# Nanobody design against a clostridial DUF2325 domain-containing protein

Target, a DUF2325 domain-containing protein from Clostridia: MCLFLVGGDRLGNINRNLLEWGFTEIVHIDGRKSPSPKQITIPAKTDAVVVLTDFINHNTCEIIKKQAKERDIPIVFSKRSWACLACKLRTISC

Starting nanobody, numbered sequentially along the chain: QVQLVESGGGLVQPGRSLRLSCAASGYDGDFFMMAWYRQAPGKQRELVASILIGGSTNYADSVKGRFTISRDNGKNTVYLQMNSLKPEDTAVYYCNVGGPLYWGQGTQVTVSS

Modelled complex:
Amino acid sequence: MCLFLVGGDRLGNINRNLLEWGFTEIVHIDGRKSPSPKQITIPAKTDAVVVLTDFINHNTCEIIKKQAKERDIPIVFSKRSWACLACKLRTISC
Amino acid sequence: QVQLVESGGGLVQPGRSLRLSCAASGYDGDFFMMAWYRQAPGKQRELVASILIGGSTNYADSVKGRFTISRDNGKNTVYLQMNSLKPEDTAVYYCNVGGPLYWGQGTQVTVSS
Repeated sequence: MCLFLVGGDRLGNINRNLLEWGFTEIVHIDGRKSPSPKQITIPAKTDAVVVLTDFINHNTCEIIKKQAKERDIPIVFSKRSWACLACKLRTISC
Repeated sequence: QVQLVESGGGLVQPGRSLRLSCAASGYDGDFFMMAWYRQAPGKQRELVASILIGGSTNYADSVKGRFTISRDNGKNTVYLQMNSLKPEDTAVYYCNVGGPLYWGQGTQVTVSS
């Protein structure tokens, strides 16, 4: 079960905590070091997308939102804190 | 307050099948992830299968090809179809939603001749 995580420069405990929740692979892209907006593509094996809103380029965020919608992939927006992300991952209506 | 009701456990012979069900109540939305865990005597609890809101699944290697997880989002219910059961599948099976927060009380599955 593959999670595509965009934003933030360092994940701290988020990476370990996500693996403990049952994600088997985490692909992380630093939202500030992305090569270019046109090169950002959600990986083909992605089961869910998380966008960390604290450290992400607006154009990158909009590209990811569009791609997730087109591929019907669940997408979650959260601040870079485990408390906020855990709430968002608990239910889609959090 | 979320409550989980598990059913479908029991005693069966090797090679037979069981279907576990877990209904979540007390919450009006859909859970992002639903899962089944199991704990055998003297062992740590382990993930058996999980399923995301989008339908993606993950299985422990020991159950791949034999077990199938599914969910009914309209009823907040998760199922585990367990085929070709083996004695090593003997455990208490726990329903889990909301990450580490909400657990059922468990249902016993015993596979024995």

All structures and binding outcomes here are computer predictions, not measurements.

## 1. Leu52Glu

Leu52Glu reduces predicted binding. In the parent sequence, this CDR2 leucine rests against target Met1, Phe23 and Asp47. The variant cannot be placed reliably, but a carboxylate probably suits neither the hydrophobic neighbors nor the like-charged aspartate.

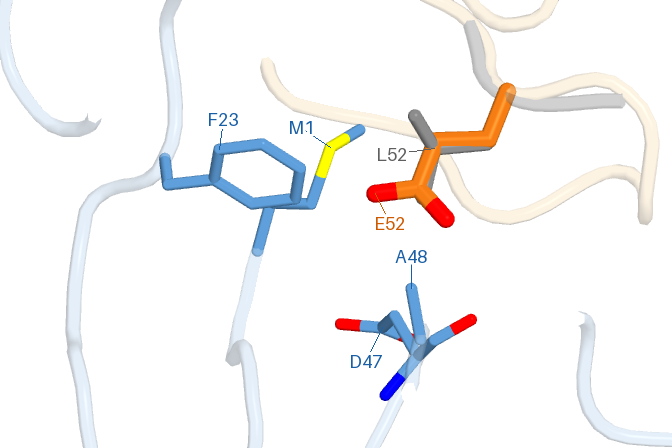
Leu52Glu overlaid on the parent's pose, with the old side chain gray, the new one orange, and target Met1, Phe23, Asp47 and Ala48 blue. In every panel, a dashed line is a polar contact in that particular model; a bond that most other predictions lack is treated as absent in the text.

## 2. Phe31Gln/Pro100Ile/Leu101Phe

With Phe31Gln/Pro100Ile/Leu101Phe, computed binding goes down. The original residues lie against target Thr91, Trp21 and Arg90, respectively. Removing a CDR1 aromatic ring while reshaping CDR3 may spoil that fit, although no dependable pose emerges to show which mutation matters.

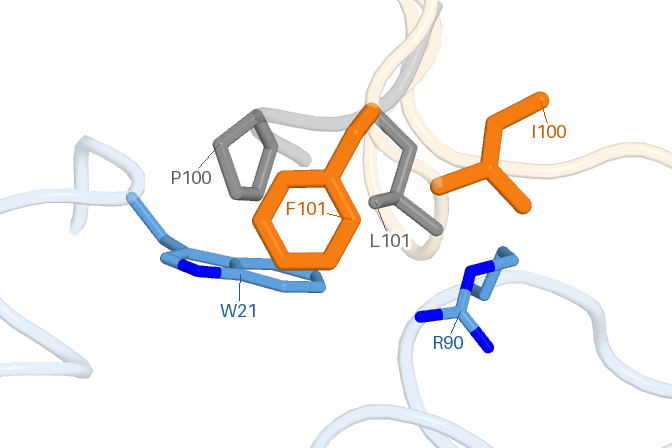
Pro100Ile and Leu101Phe overlaid on the parent's pose, near target Trp21 and Arg90.

## 3. Gly99Ile

Gly99Ile lowers predicted binding. The CDR3 glycine only grazes target Trp21, and the variant's position is uncertain. A branched side chain may crowd this spot or restrict a backbone shape that glycine adopts easily.

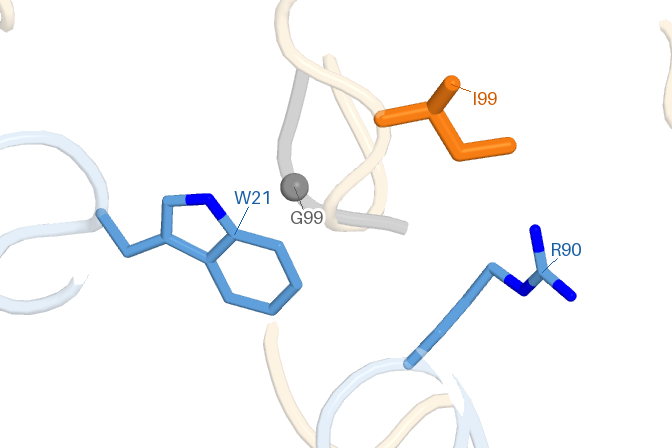
Gly99Ile with target Trp21 and Arg90.

## 4. Phe32Thr

Predicted binding is essentially unchanged by Phe32Thr. The phenylalanine's packing against target Val76 and Leu89 gives way to a hydrogen bond from threonine to the Leu89 backbone, while the main-chain bond to target Arg90 survives. Binder Met33 also gains contact with target Gly22. These gains may offset the missing ring, but the mutation is not kept.

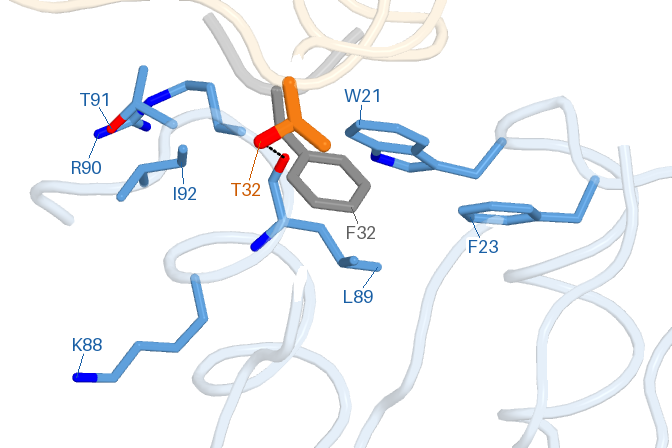
Phe32Thr with target Trp21, Phe23 and the stretch from Lys88 to Ile92.

## 5. Tyr102Val

Tyr102Val leaves computed binding about level. Both side chains merely brush target Arg90, so the ring at this CDR3 position seems to contribute little. The starting sequence remains the parent.

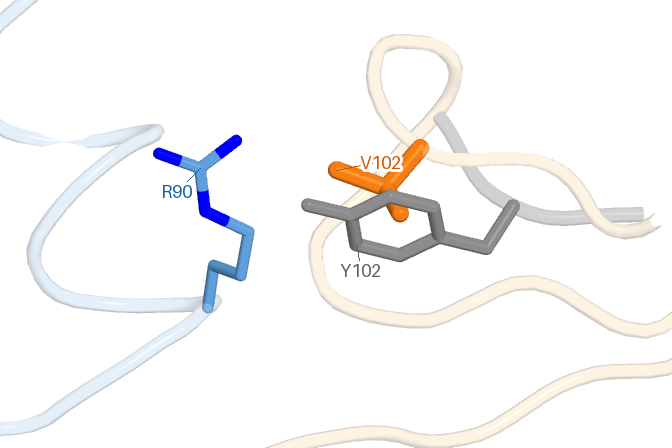
Tyr102Val beside target Arg90.

## 6. Tyr27Ser/Gly29Ser/Ser56Pro

Tyr27Ser/Gly29Ser/Ser56Pro improves predicted binding and becomes the parent sequence. In CDR1, losing Tyr27 removes hydrogen bonds to target Thr91 and Ser93 and most of the packing against Thr91. However, Ser29 now bonds to the backbone and side chain of target Ser93, where glycine made no lasting contact.

In CDR2, Pro56 gives up serine's hydrogen bond to target Asp47 but nestles against both Asp47 and Pro74. Binder Asn58 also gains a bond to the target's Met1 backbone. The three mutations' contributions cannot be separated.

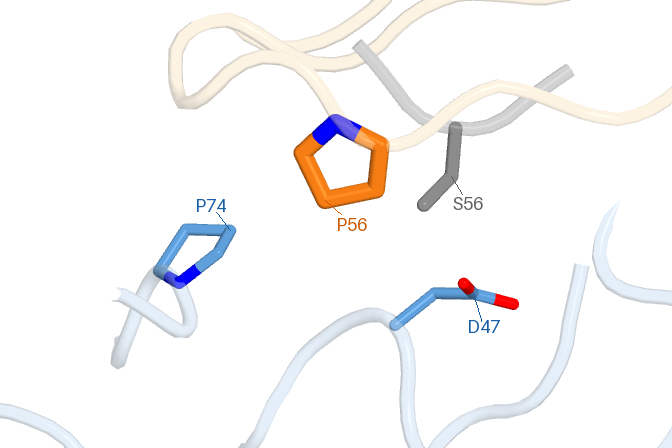
Ser56Pro with target Asp47 and Pro74.

## 7. Ser29Ile/Ser50Arg/Leu101Val

Computed binding falls sharply with Ser29Ile/Ser50Arg/Leu101Val, and no reliable complex is obtained. Isoleucine lacks the hydroxyl that Ser29 offers target Ser93. Arginine adds bulk and charge where Ser50 just reaches target Met1, and valine shortens the side chain lying against target Arg90. Any of these could be responsible.

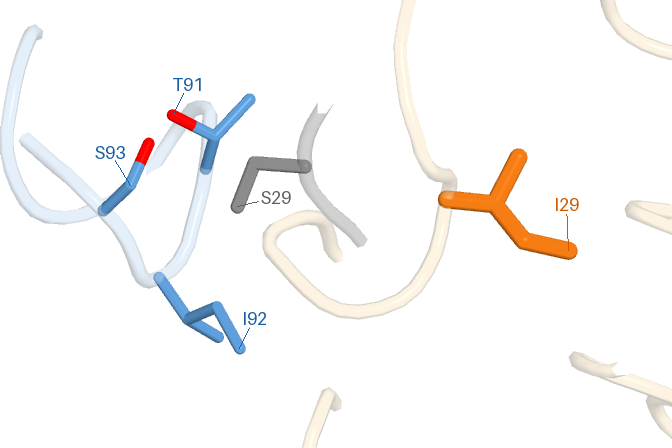
Ser29Ile overlaid on the parent's pose, near target Thr91, Ile92 and Ser93.

## 8. Phe31Tyr/Phe32Arg/Leu52Ile

Phe31Tyr/Phe32Arg/Leu52Ile greatly reduces predicted binding. In the parent, Phe31 meets target Thr91, Phe32 covers target Pro74, Val76 and Leu89, and Leu52 contacts target Met1, Asp47 and Pro74. Placing arginine's charge on the hydrophobic patch is a plausible cause. The variant has no trustworthy pose, however, and the two conservative changes may also matter.

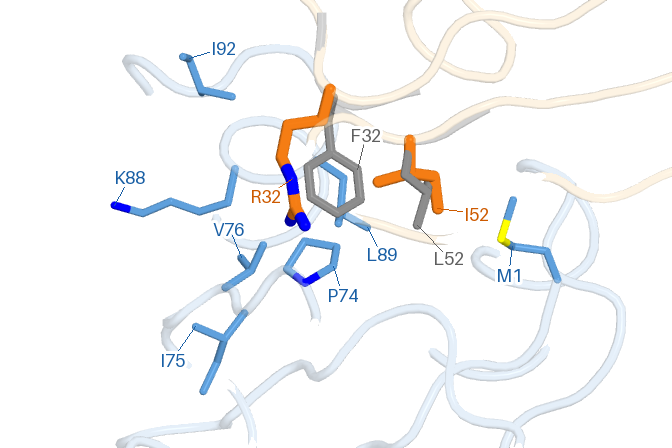
Phe32Arg and Leu52Ile overlaid on the parent's pose, with nearby target residues including Met1, Pro74, Val76 and Leu89.

## 9. Ser29Thr/Asn58Asp/Tyr102Thr

With Ser29Thr/Asn58Asp/Tyr102Thr, computed binding goes up, and all three mutations carry forward. Position 29 exchanges its bonds to target Ser93 for one from its own backbone to target Thr91. Asp58 keeps asparagine's packing and hydrogen bond with target Met1, and its charge may suit the amino terminus of the modelled chain. Thr102 loses the faint contact with target Arg90.

Elsewhere, binder Asp28 forms a salt bridge with target Arg90, while binder Phe32 and Met33 reach target Ala48 and Trp21, respectively. The benefit may come partly from this wider adjustment.

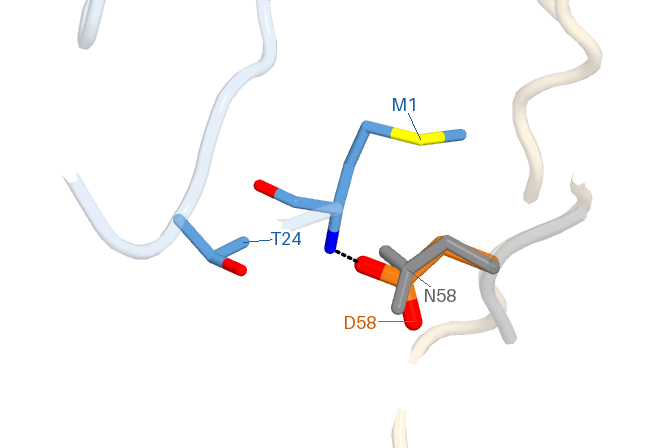
Asn58Asp with target Met1 and Thr24.

## 10. Asp30Asn/Met33Leu/Gly99Ser

Predicted binding is much reduced by Asp30Asn/Met33Leu/Gly99Ser. In the parent, Asp30 pairs main chain to main chain with target Ile92, Met33 lies against target Trp21 and Phe23, and Gly99 skims Trp21. Branched leucine may fit the aromatics less well, or serine may constrain CDR3. With the variant's placement unresolved, the cause stays open.

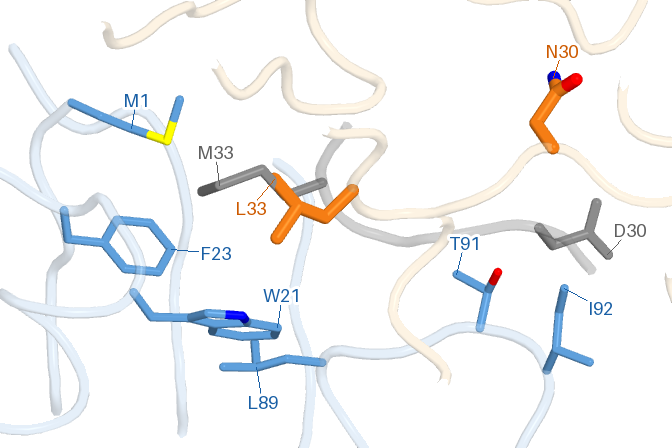
Asp30Asn and Met33Leu with nearby target residues including Trp21, Phe23 and Ile92.

## 11. Pro56Arg

Pro56Arg raises computed binding and gives the next parent sequence. Arginine retains contact with target Asp47, gives up target Pro74, and hydrogen-bonds to the backbone of target Arg71 and Asp72. Its reach, and its positive charge near acidic residues, probably explain the gain. This comes despite binder Met33 and Pro100 losing their packing against target Trp21.

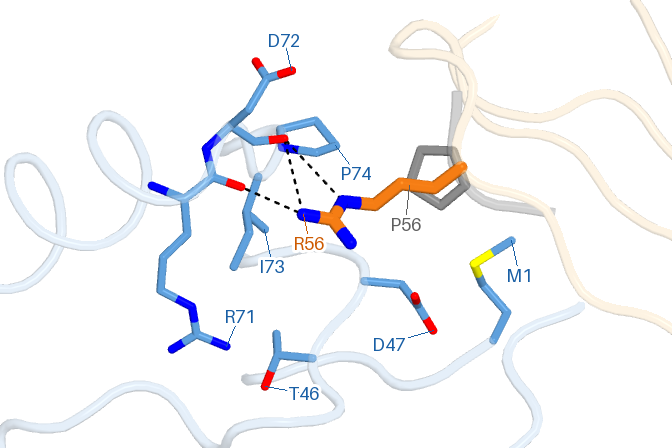
Pro56Arg with target residues including Asp47, Arg71, Asp72 and Pro74.

## 12. Thr29Ser/Thr102Pro

Predicted binding is improved by Thr29Ser/Thr102Pro, which becomes the parent. Ser29 restores the bonds to the backbone and side chain of target Ser93, replacing Thr29's bond to target Thr91. Pro102, like the threonine before it, is only marginally in contact with target Arg90.

Binder Phe31 settles against target Arg90 and Thr91, and binder Val97 against Arg90, while Arg56 loses its bond to target Asp72. Serine's bonds could help, as could a CDR3 stiffened by proline, but neither mutation is tested alone.

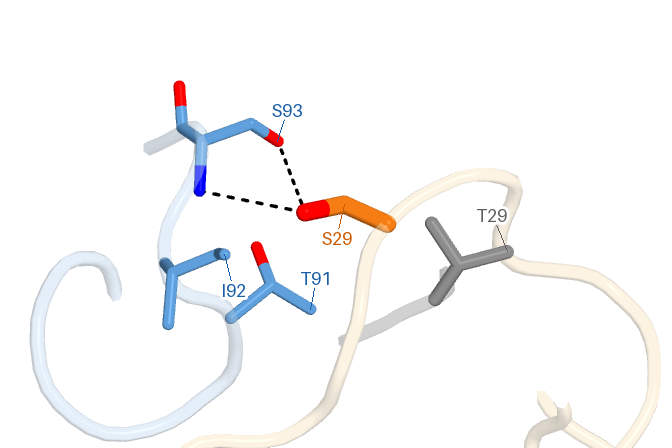
Thr29Ser with target Thr91, Ile92 and Ser93.

## 13. Thr57Gln/Val97Asp/Gly98Ser

Thr57Gln/Val97Asp/Gly98Ser sends computed binding steeply down. Thr57 is at the fringe of target Met1, whereas Val97 leans on target Arg90 and the Gly98 backbone hydrogen-bonds to it. Aspartate might seem a natural partner for arginine, but the CDR3 changes may disrupt a fit based on shape. The variant yields no firm pose to check this.

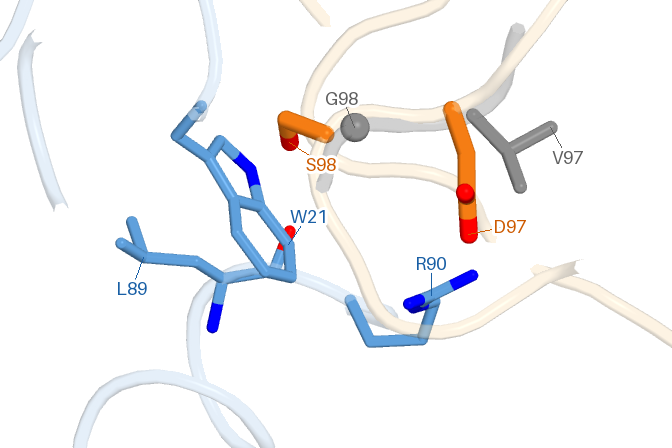
Val97Asp and Gly98Ser overlaid on the parent's pose, near target Trp21, Leu89 and Arg90.

## 14. Thr57Trp/Gly99Ile

A large drop in predicted binding follows Thr57Trp/Gly99Ile. Trp57 stays peripheral to target Met1, and Ile99 adds only glancing contacts with target Glu20 and Trp82 to the existing one with Trp21. Binder Met33 and Tyr37 gain interactions with target Trp21.

Meanwhile, Ser29 loses its bond to the target's Ser93 backbone, and Asp30 and Val97 lose packing against target Ile92 and Arg90, respectively. Since Gly99Ile is also unfavorable alone in variant 3, it may be shifting the binder away from the target's C-terminal stretch.

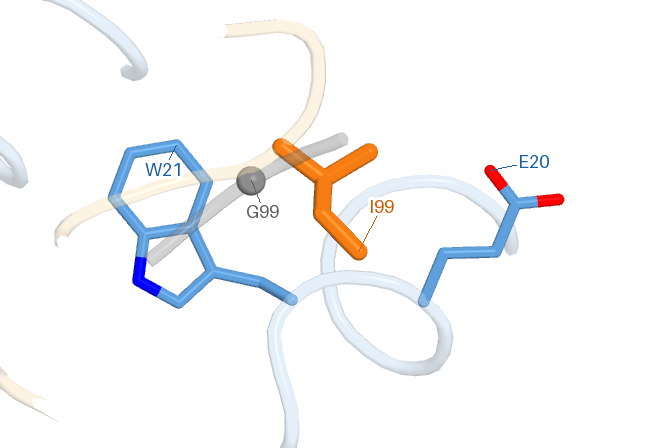
Gly99Ile with target Glu20 and Trp21.

## 15. Asp30Ile

Asp30Ile makes little difference to predicted binding and is not retained. Isoleucine preserves both the main-chain hydrogen bond and the packing with target Ile92, though binder Val97 loses its packing against target Arg90. Position 30 apparently needs no negative charge and works largely through its backbone.

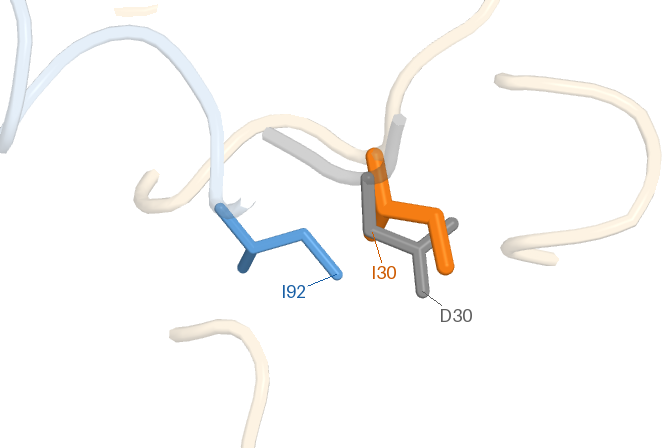
Asp30Ile beside target Ile92.

## 16. Asp30Asn/Met33Leu/Arg56Ser

Computed binding goes far down with Asp30Asn/Met33Leu/Arg56Ser. Asn30 loses the main-chain bond and close packing with target Ile92, and neighboring Ser29 loses its bond to the target's Ser93 backbone. Leu33 keeps target Gly22 but trades Phe23 for Trp21. Ser56 hydrogen-bonds to target Asp47 but no longer reaches the Arg71 backbone, while binder Ile53 gains contact with target Pro74.

Both CDR1 and CDR2 thus give up backbone anchors on the target. Because position 30 tolerates isoleucine, loss of its charge alone is an unlikely explanation.

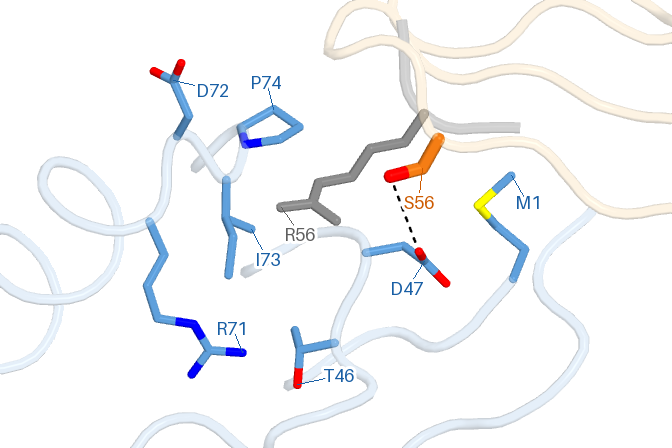
Arg56Ser with target residues including Asp47, Arg71, Asp72 and Pro74.

## 17. Asp30Asn/Asp58Lys/Gly99Ser

Asp30Asn/Asp58Lys/Gly99Ser strongly reduces predicted binding, leaving no credible pose. It alters the residue paired with target Ile92, reverses the charge beside target Met1, and adds a side chain near target Trp21. Lysine could be repelled by the target's amino terminus, but the other two mutations also appear in variant 10, so blame cannot be assigned.

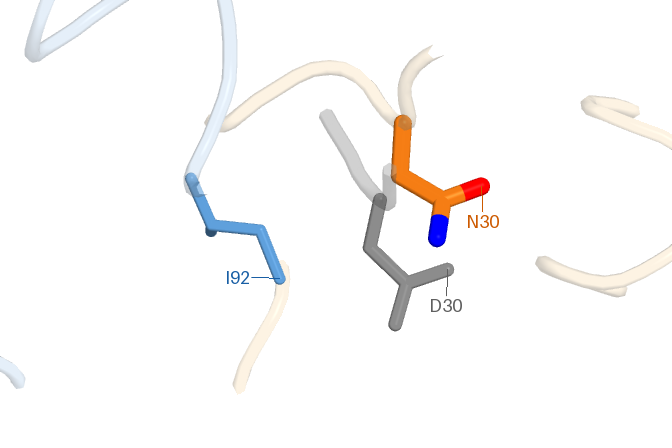
Asp30Asn beside target Ile92.

## Final design

Variant 12 is the best design overall, with a confidently modelled interface and far better predicted binding than the start. Its net mutations are Tyr27Ser/Gly29Ser/Ser56Arg/Asn58Asp/Tyr102Pro.

Final sequence: QVQLVESGGGLVQPGRSLRLSCAASGSDSDFFMMAWYRQAPGKQRELVASILIGGRTDYADSVKGRFTISRDNGKNTVYLQMNSLKPEDTAVYYCNVGGPLPWGQGTQVTVSS

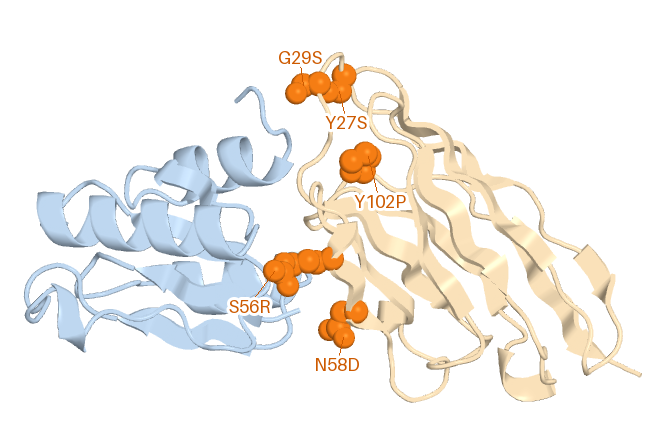
The final complex, with the target pale blue, the binder pale orange, and side chains that differ from the start as orange spheres.

## What this target wants from a binder

The predictions favor a CDR1 that runs along target Arg90 to Ser93, held by main-chain bonds from binder positions 30 and 32. A small hydroxyl side chain suits position 29, while position 30 accepts aspartate or isoleucine. Binder Phe31 lies against target Arg90 and Thr91, and Met33 against target Gly22 and Phe23. Phe32 covers target Ala48, Pro74, Val76 and Leu89, although threonine does about as well in the starting sequence.

In CDR2, the models favor hydrophobic Leu52 against target Met1 and Asp47, with Ile53 against target Ile92. The clearest individual gain comes from a long, positive arginine at 56, beside target Asp47 and the Arg71 backbone. Aspartate or asparagine at 58 can hydrogen-bond to target Met1.

CDR3 holds target Arg90 through Val97 and the backbones of Gly98 and Leu101. Glycine is the preferred choice among those tried at 99, while 102 accepts varied side chains.

The predictions argue most directly against glutamate at binder position 52 and isoleucine at 99. Arginine at 32, asparagine at 30, leucine at 33, lysine at 58 and polar replacements at 97 and 98 also merit caution, though they are tested only in combinations.